The target is dihydrofolate reductase from Eubacteriales.

Target sequence: MDLIVAVSSNWAIGKDNDLLFSLKTDMKYFRQNTLEKTVILGRKNLDSFPGGRPLPKRENLVLTHDPAFAREGAVICRSKAEIMDKIADQDPDRVMVIGGAEIYRLFLKDCRRAYVTRIDAAVEDADCFFPNLEEDPDWICTSVSEPMTENGLTFRFCIYENSACFA

Starting antibody Fv, each chain numbered sequentially: VH: QVQLVESGPGLVQPSQSLSITCTVSGFSLSTVPLHWVRQSPGKGLEWLGVIFVFGKKYYNAAFISRLSITKDNSKSQVFFKMNSLQPNDTAVYYCDRGPTPSQPVGYWGQGTLVTVSA VL: DVLMTQSPLSLPVSLGDQASISCRSSQTLLFFGGNSYLEWYLQKPGQSPKLLIYKASNREYGVPDRFSGSGSGTDFTLKISRVEAEDLGVYYCFQRNPKYRTFGGGTKLEIK

Folding the sequences together gives this model.
């Protein structure tokens, strides 16, 4: 399985339960890399979508411990083990972890590739972070796009690969 | 089109330092990592080290005490420096670009022969 | 560290024979999308190594179809269906971990 995330220069992903940035180019990149795939997300992430609806044209596996939670069009899972069982026969390239912070931490070691949008702005008062992959000896940045600018923000699409999937 | 060209001294005296420059074209060093490999009669092909896009480096443990890899993205150049050369460091030295999403194979330079006089 | 073991180290053949070369890795090379990041190189005397096969089974541009790669995970094979004189030289397998690279010890394909 892979993951996709947008981070600030200090690896922040959220503040006060809100997304840090809204970039149309990044939203297109997210759609392109998740469309027709299985996506793994937390309940809070699902609730943040327009109308609280699952992402269309994608199988949404939503992890929550709430035994009563249900959402039309979403597959509700109660544990990491249940998610791993449901994806066991799927092509690993067609499974994408999309957040939030707890879900990323839970699945990071199981991911072989990370699609990381790096945004050149620090968020000093952020309360939600993604682990800094540049400090992780197992995660290697193997590809970086040319820089792009939107809304006064410079950003790049980076691909990190998990070298522990070999070693 | 992707090209890598190694430029080195040819001949090095024992105990001296080796400096090789890899000049690249057809891609940007700000987008992909670059590896170094050598080939010697005694040991065949050996991987020496890598410099990644954001400057992180890893070296083969046998060389870590005497090897330094740096780069200048604006010049499209990667610099290989190895200290304390001995005659068994005589080899052809190559730079090698890793795969990208659009080009799934690596590209090798033609190599440069470095001879350490006995 | 990933160790790469080739066999045989020397493979004497007659022209027109089928040849088979094995490569084994100490760890799985199965990576990203089910691809095994294993390459095969041929080095002729006085030349630099030239890529034949990438991702275990894909022929590089200009490589004749008598060359075929197979295997996944830890065990890989290069086959030559009919050996020609230009095929003689040393064959190397090569693993392409994102961080580290490792070469096999080589297999010399030579005339009996």
């Amino acid at each position: 399985m892979d993951l996709i995330v947008a981070v600030s220069s200090n690896w922040a992903i959220g503040k006060d339960n809100d997304l840090l940035f809204s970039l149309k180019t990044d939203m297109k990149y997210f759609r392109q890399n998740t469309l027709e795939k299985t996506v793994i997300l937390g309940r809070k992430n699902l609730d943040s979508f327009p109308g609280g609806r699952p992402l269309p044209k994608r199988e949404n596996l939503v992890l929550t411990h709430d035994p009563a939670f249900a959402r039309e069009g979403a597959v509700i899972c109660r544990s990491k083990a249940e998610i791993m069982d449901k994806i066991a026969d799927q092509d690993p390239d067609r499974v994408m972890v999309i957040g939030g912070a707890e879900i990323y931490r839970l699945f990071l070691k199981d991911c072989r590739r990370a699609y990381v949008t790096r945004i050149d702005a620090a968020v000093e008062d952020a309360d939600c972070f993604f682990p800094n992959l540049e400090e992780d000896p197992d995660w290697i940045c193997t590809s970086v796009s040319e820089p792009m600018t939107e809304n006064g923000l410079t950003f790049r699409f980076c691909i990190y690969e998990n070298s522990a999937c070999f070693a | 089109q992707v090209q890598l060209v190694e430029s080195g001294p040819g001949l090095v005296q024992p105990s001296q330092s080796l400096s090789i420059t890899c000049t690249v074209s057809g891609f940007s060093l700000s987008t992909v990592p670059l590896h170094w490999v050598r080939q010697s009669p005694g040991k065949g092909l050996e991987w020496l080290g890598v410099i990644f896009v954001f400057g992180k480096k890893y070296y083969n443990a046998a060389f870590i005490s005497r090897l330094s890899i740096t780069k200048d993205n604006s010049k499209s150049q990667v610099f290989f420096k190895m200290n304390s050369l001995q005659p068994n460091d005589t080899a052809v030295y190559y730079c090698d670009r890793g795969p990208t999403p659009s080009q799934p194979v690596g590209y090798w330079g033609q190599g440069t022969l470095v001879t350490v006089s006995a | 560290d990933v160790l790469m073991t080739q066999s045989p180290l020397s493979l004497p053949v007659s022209l027109g024979d089928q040849a088979s070369i094995s490569c084994r890795s100490s760890q799985t090379l199965l990576f990203f999308g089910g691809n095994s990041y294993l390459e095969w190189y041929l080095q002729k005397p006085g030349q630099s190594p030239k890529l034949l096969i990438y991702k275990a089974s894909n022929r590089e541009y200009g490589v004749p179809d008598r060359f075929s790669g197979s295997g996944s995970g830890t065990d890989f094979t290069l086959k030559i269906s009919r050996v020609e004189a230009e095929d003689l030289g040393v064959y190397y397998c090569f693993q392409r971990n994102p961080k580290y690279r490792t070469f096999g010890g080589g297999t010399k394909l030579e005339i009996k």

All structures and binding effects described here were predicted by computation, and none was measured.

The first mutant, heavy T31->D / light P98->L, was a much poorer predicted binder than the starting design, our initial reference. Heavy T31 had made a backbone hydrogen bond with target V144. Aspartate traded that for a salt bridge to target R156, but sat near the like-charged E146. Light L98 still reached target E161 and S163 but lost F166. Either mutation could have been responsible.

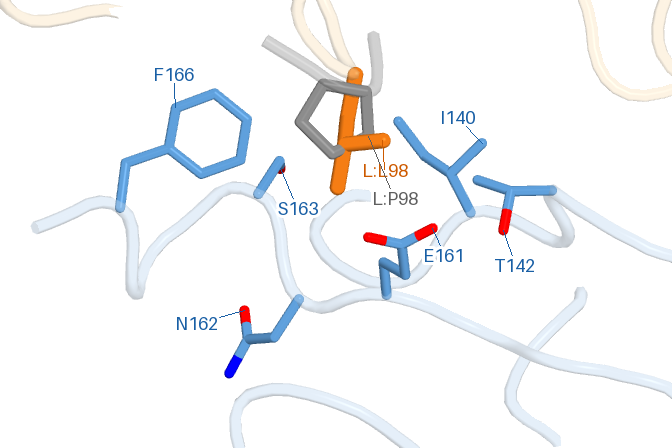
Light P98->L near target E161, S163 and F166, with the old side chain gray, the new one orange and target residues blue. Here and below, any dashes link polar atoms that lie close in one sampled model; the text goes by what most predictions agree on, which may be fewer bonds.

With heavy F52->N / light F32->N, predicted affinity decreased sharply. Heavy F52 had rested on target I140, and light F32 on target R112. The mutant could not be placed reliably, so we can only infer that small polar amides were poor substitutes for one or both rings.

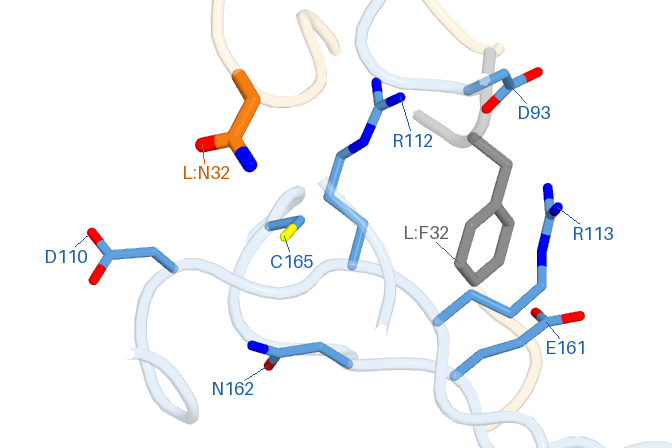
Light F32->N, laid onto the reference pose, near target R112, R113 and C165.

Heavy P33->H / light T28->A was also expected to hurt badly. Heavy P33 had lain against target T142, whereas histidine found no stable partner, and nearby heavy T31 lost its hold on target V144. Light position 28 only grazed the target before and after, which cast more suspicion on the histidine.

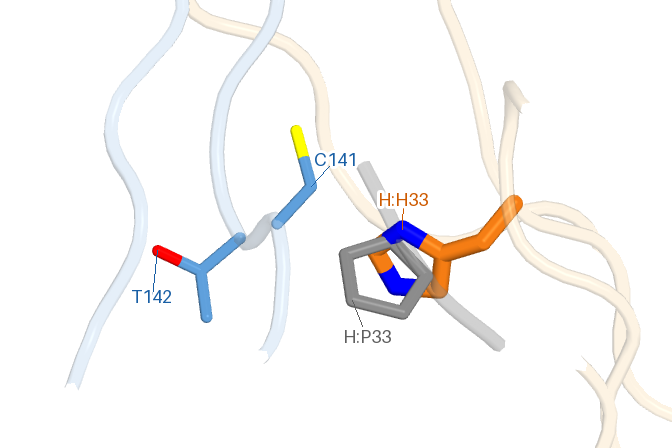
Heavy P33->H beside target C141 and T142.

Predicted binding was stronger for heavy F52->Y / light N35->E. In CDR-H2, tyrosine kept the contact with target I140 and extended to T142. In CDR-L1, the previously unengaged position 35 formed a salt bridge with target R113, though close to the acidic D93. Both gains were plausible contributors, and this mutant became the reference.

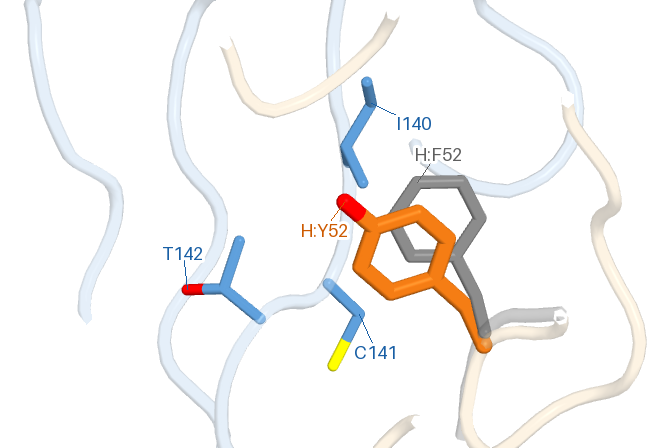
Heavy F52->Y against target I140, C141 and T142.

For light G33->F / light Y37->F, the predicted effect was negative. Light F33 gained packing on target D91 and P92, but its neighbor F32 lost a backbone hydrogen bond with target C165. In the reference, light Y37 hydrogen-bonded to target R113 and E161. Phenylalanine, lacking the hydroxyl, kept only the contact with target F166.

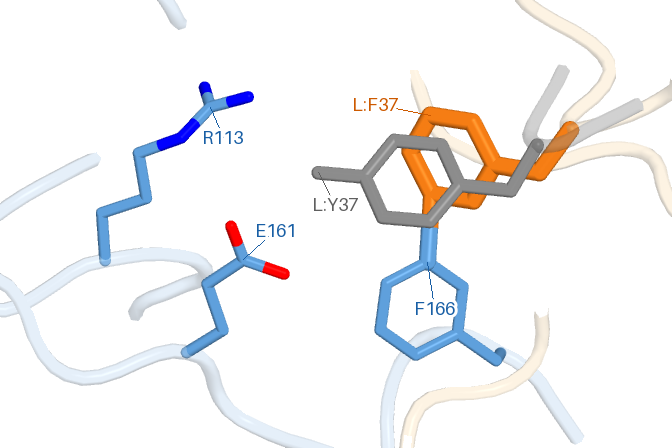
Light Y37->F near target R113, E161 and F166.

Heavy P33->I / heavy F54->I gave a far poorer predicted binder. Heavy P33 had only brushed target T142, but heavy F54 had covered target R118, E134, C141, V144 and C158. No dependable binding geometry emerged. Losing that broad, flat ring was a likely cause, though it was not tested alone.

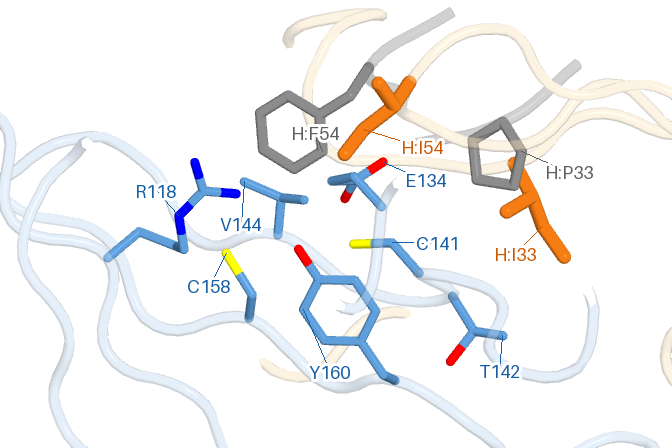
Heavy F54->I / heavy P33->I near target R118, E134, C141, T142, V144 and C158.

Predicted affinity increased greatly with heavy S102->F / light P98->L. In CDR-H3, the serine had made no lasting contact. Phenylalanine spread across target Y29, S143, V144, S145, F157 and I159, and its backbone hydrogen-bonded to S143. Light position 98 shifted from target I140 and T142 toward E161 and S163, keeping F166. That leucine had also appeared in the unfavorable first mutant, so filling the largely hydrophobic patch with heavy F102 seemed the likelier explanation. Both mutations entered the reference.

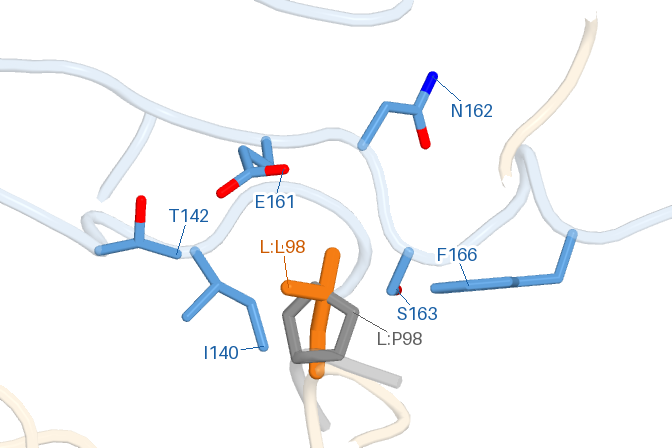
Light P98->L among target I140, T142, E161, S163 and F166.

Heavy K56->H / heavy P101->Q left predicted binding essentially unchanged. Histidine exchanged the lysine's hydrogen bonds to the backbone of target D136 and W139 for bonds to E134. Glutamine kept the proline's contact with target I159 and made a backbone hydrogen bond to S143. These trades may have evened out, and the reference stayed.

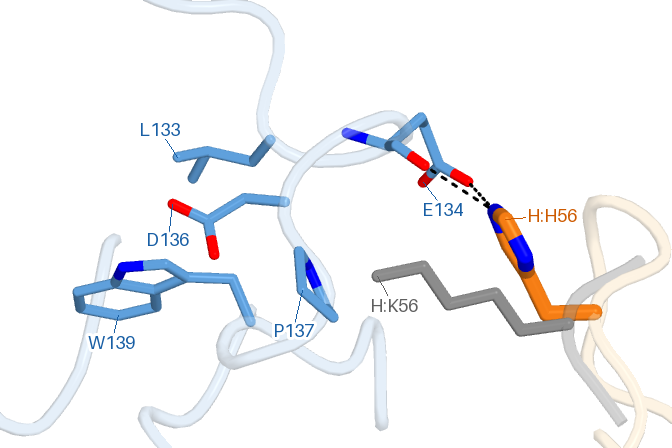
Heavy K56->H near target E134, D136 and W139.

Heavy F102->L / light Y37->R weakened predicted binding. Of the patch that heavy F102 had covered, leucine reached only target S143 and I159. Light R37 replaced the tyrosine's hydrogen bonds with a salt bridge to target E161, but brought a positive charge beside R113. A neutral hydroxyl probably suited this oppositely charged pair better.

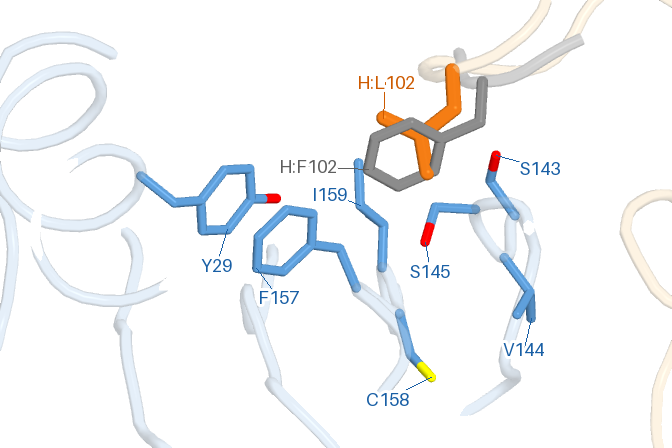
Heavy F102->L near target Y29, S143, F157 and I159.

The predicted effect of heavy T100->I / light Y37->I was likewise negative. Heavy T100 had hydrogen-bonded to target S143, while isoleucine merely skimmed T142, and heavy F102 also lost S143. Light I37 kept none of the tyrosine's contacts with target R113, E161 and F166. Both mutations had removed a bonding hydroxyl.

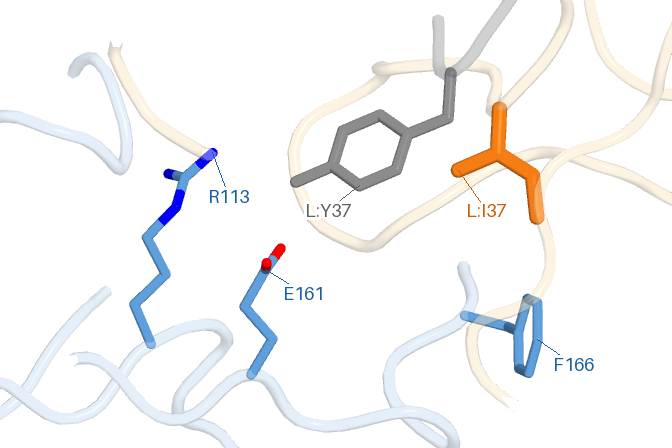
Light Y37->I near target R113, E161 and F166.

Heavy P33->F / light F32->Y made no appreciable difference to predicted affinity and was not kept. Heavy F33 sat on target T142 as proline had, so bulk alone could hardly explain the earlier results at that position. Light Y32 preserved the packing and backbone hydrogen bonds with target R112 and C165, and its hydroxyl added no evident interaction.

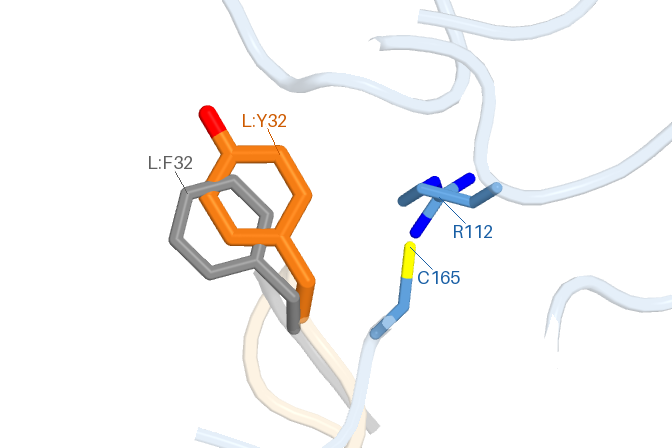
Light F32->Y beside target R112 and C165.

Heavy P101->D / light N97->M was a better predicted binder. Heavy P101 had simply packed on target S143 and I159. Aspartate kept I159 and hydrogen-bonded to S143 through both backbone and side chain. In CDR-L3, methionine settled onto target F166, which asparagine had only grazed in the reference, offering the ring a flexible, nonpolar partner. These gains apparently outweighed the loss of hydrogen bonds from heavy T31 and T100, and the pair joined the reference.

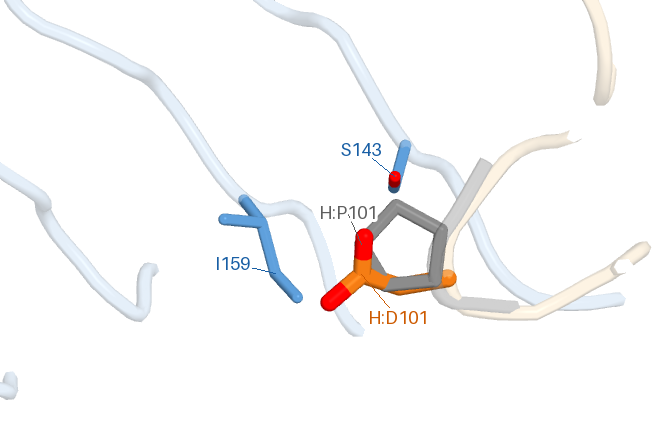
Heavy P101->D beside target S143 and I159.

On this new background, heavy F102->L / light Y37->R was expected to hurt severely. Leucine retained much of the phenylalanine's patch but missed target F157. Light R37 again paired with target E161 while facing R113. Heavy D101 also lost its bonds to target S143 and lay near the like-charged E161, which may explain the larger penalty.

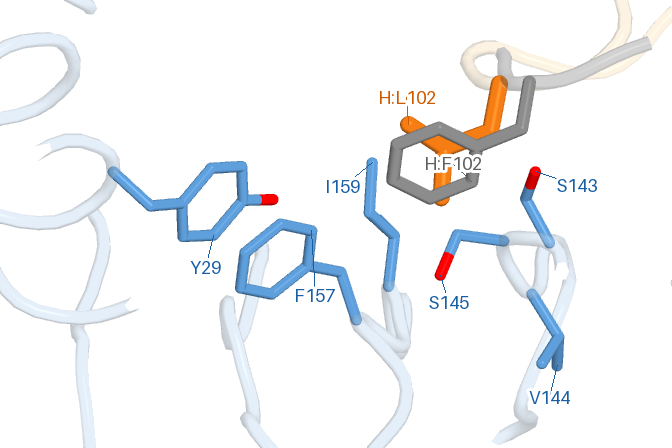
Heavy F102->L near target S143, V144, S145, F157 and I159.

Predicted binding was far weaker with heavy F102->A / light F31->L. Alanine left the ring's patch unoccupied, and heavy T100 and D101 both lost their hold on target S143. Light F31 had spanned target R112, R113, C165 and F166, whereas leucine kept only F166. Both sites appeared to need a larger surface, though their shares could not be separated.

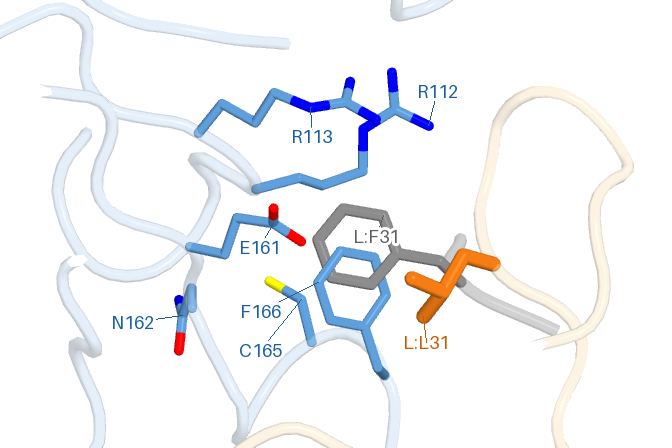
Light F31->L near target R112, R113, C165 and F166.

The best design overall carried heavy F52->Y / S102->F / P101->D and light N35->E / P98->L / N97->M. It was a far better predicted binder than the start, with a confidently modelled interface, although the light E35 salt bridge did not persist in it.

Best design: VH: QVQLVESGPGLVQPSQSLSITCTVSGFSLSTVPLHWVRQSPGKGLEWLGVIYVFGKKYYNAAFISRLSITKDNSKSQVFFKMNSLQPNDTAVYYCDRGPTDFQPVGYWGQGTLVTVSA VL: DVLMTQSPLSLPVSLGDQASISCRSSQTLLFFGGESYLEWYLQKPGQSPKLLIYKASNREYGVPDRFSGSGSGTDFTLKISRVEAEDLGVYYCFQRMLKYRTFGGGTKLEIK

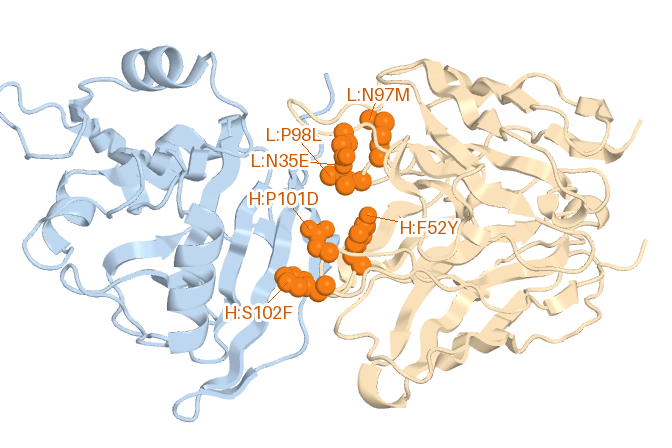
The whole final complex, with the target pale blue, the binder pale orange and side chains that differ from the start as orange spheres.

So what did this target want? Mutations came in pairs, so each preference is an inference, but the predictions favored aromatic rings over its exposed strands: heavy F102 on target V144, F157 and I159, heavy F54 around target C141 and C158, and heavy Y52 on target I140 and T142. Near the target's C-terminus, they favored light F31 and an aromatic at light 32 against target R112 and C165, with nonpolar light M97 and L98 on target F166.

Among polar contacts, the predictions favored light Y37 bridging target R113 and E161, and heavy T100 and D101 beside target S143. They disfavored shrinking the rings, removing those hydroxyls, or altering light G33 along with Y37. A new salt bridge was no guarantee of stronger predicted binding, especially where a like charge sat alongside, as with heavy D31 and light R37.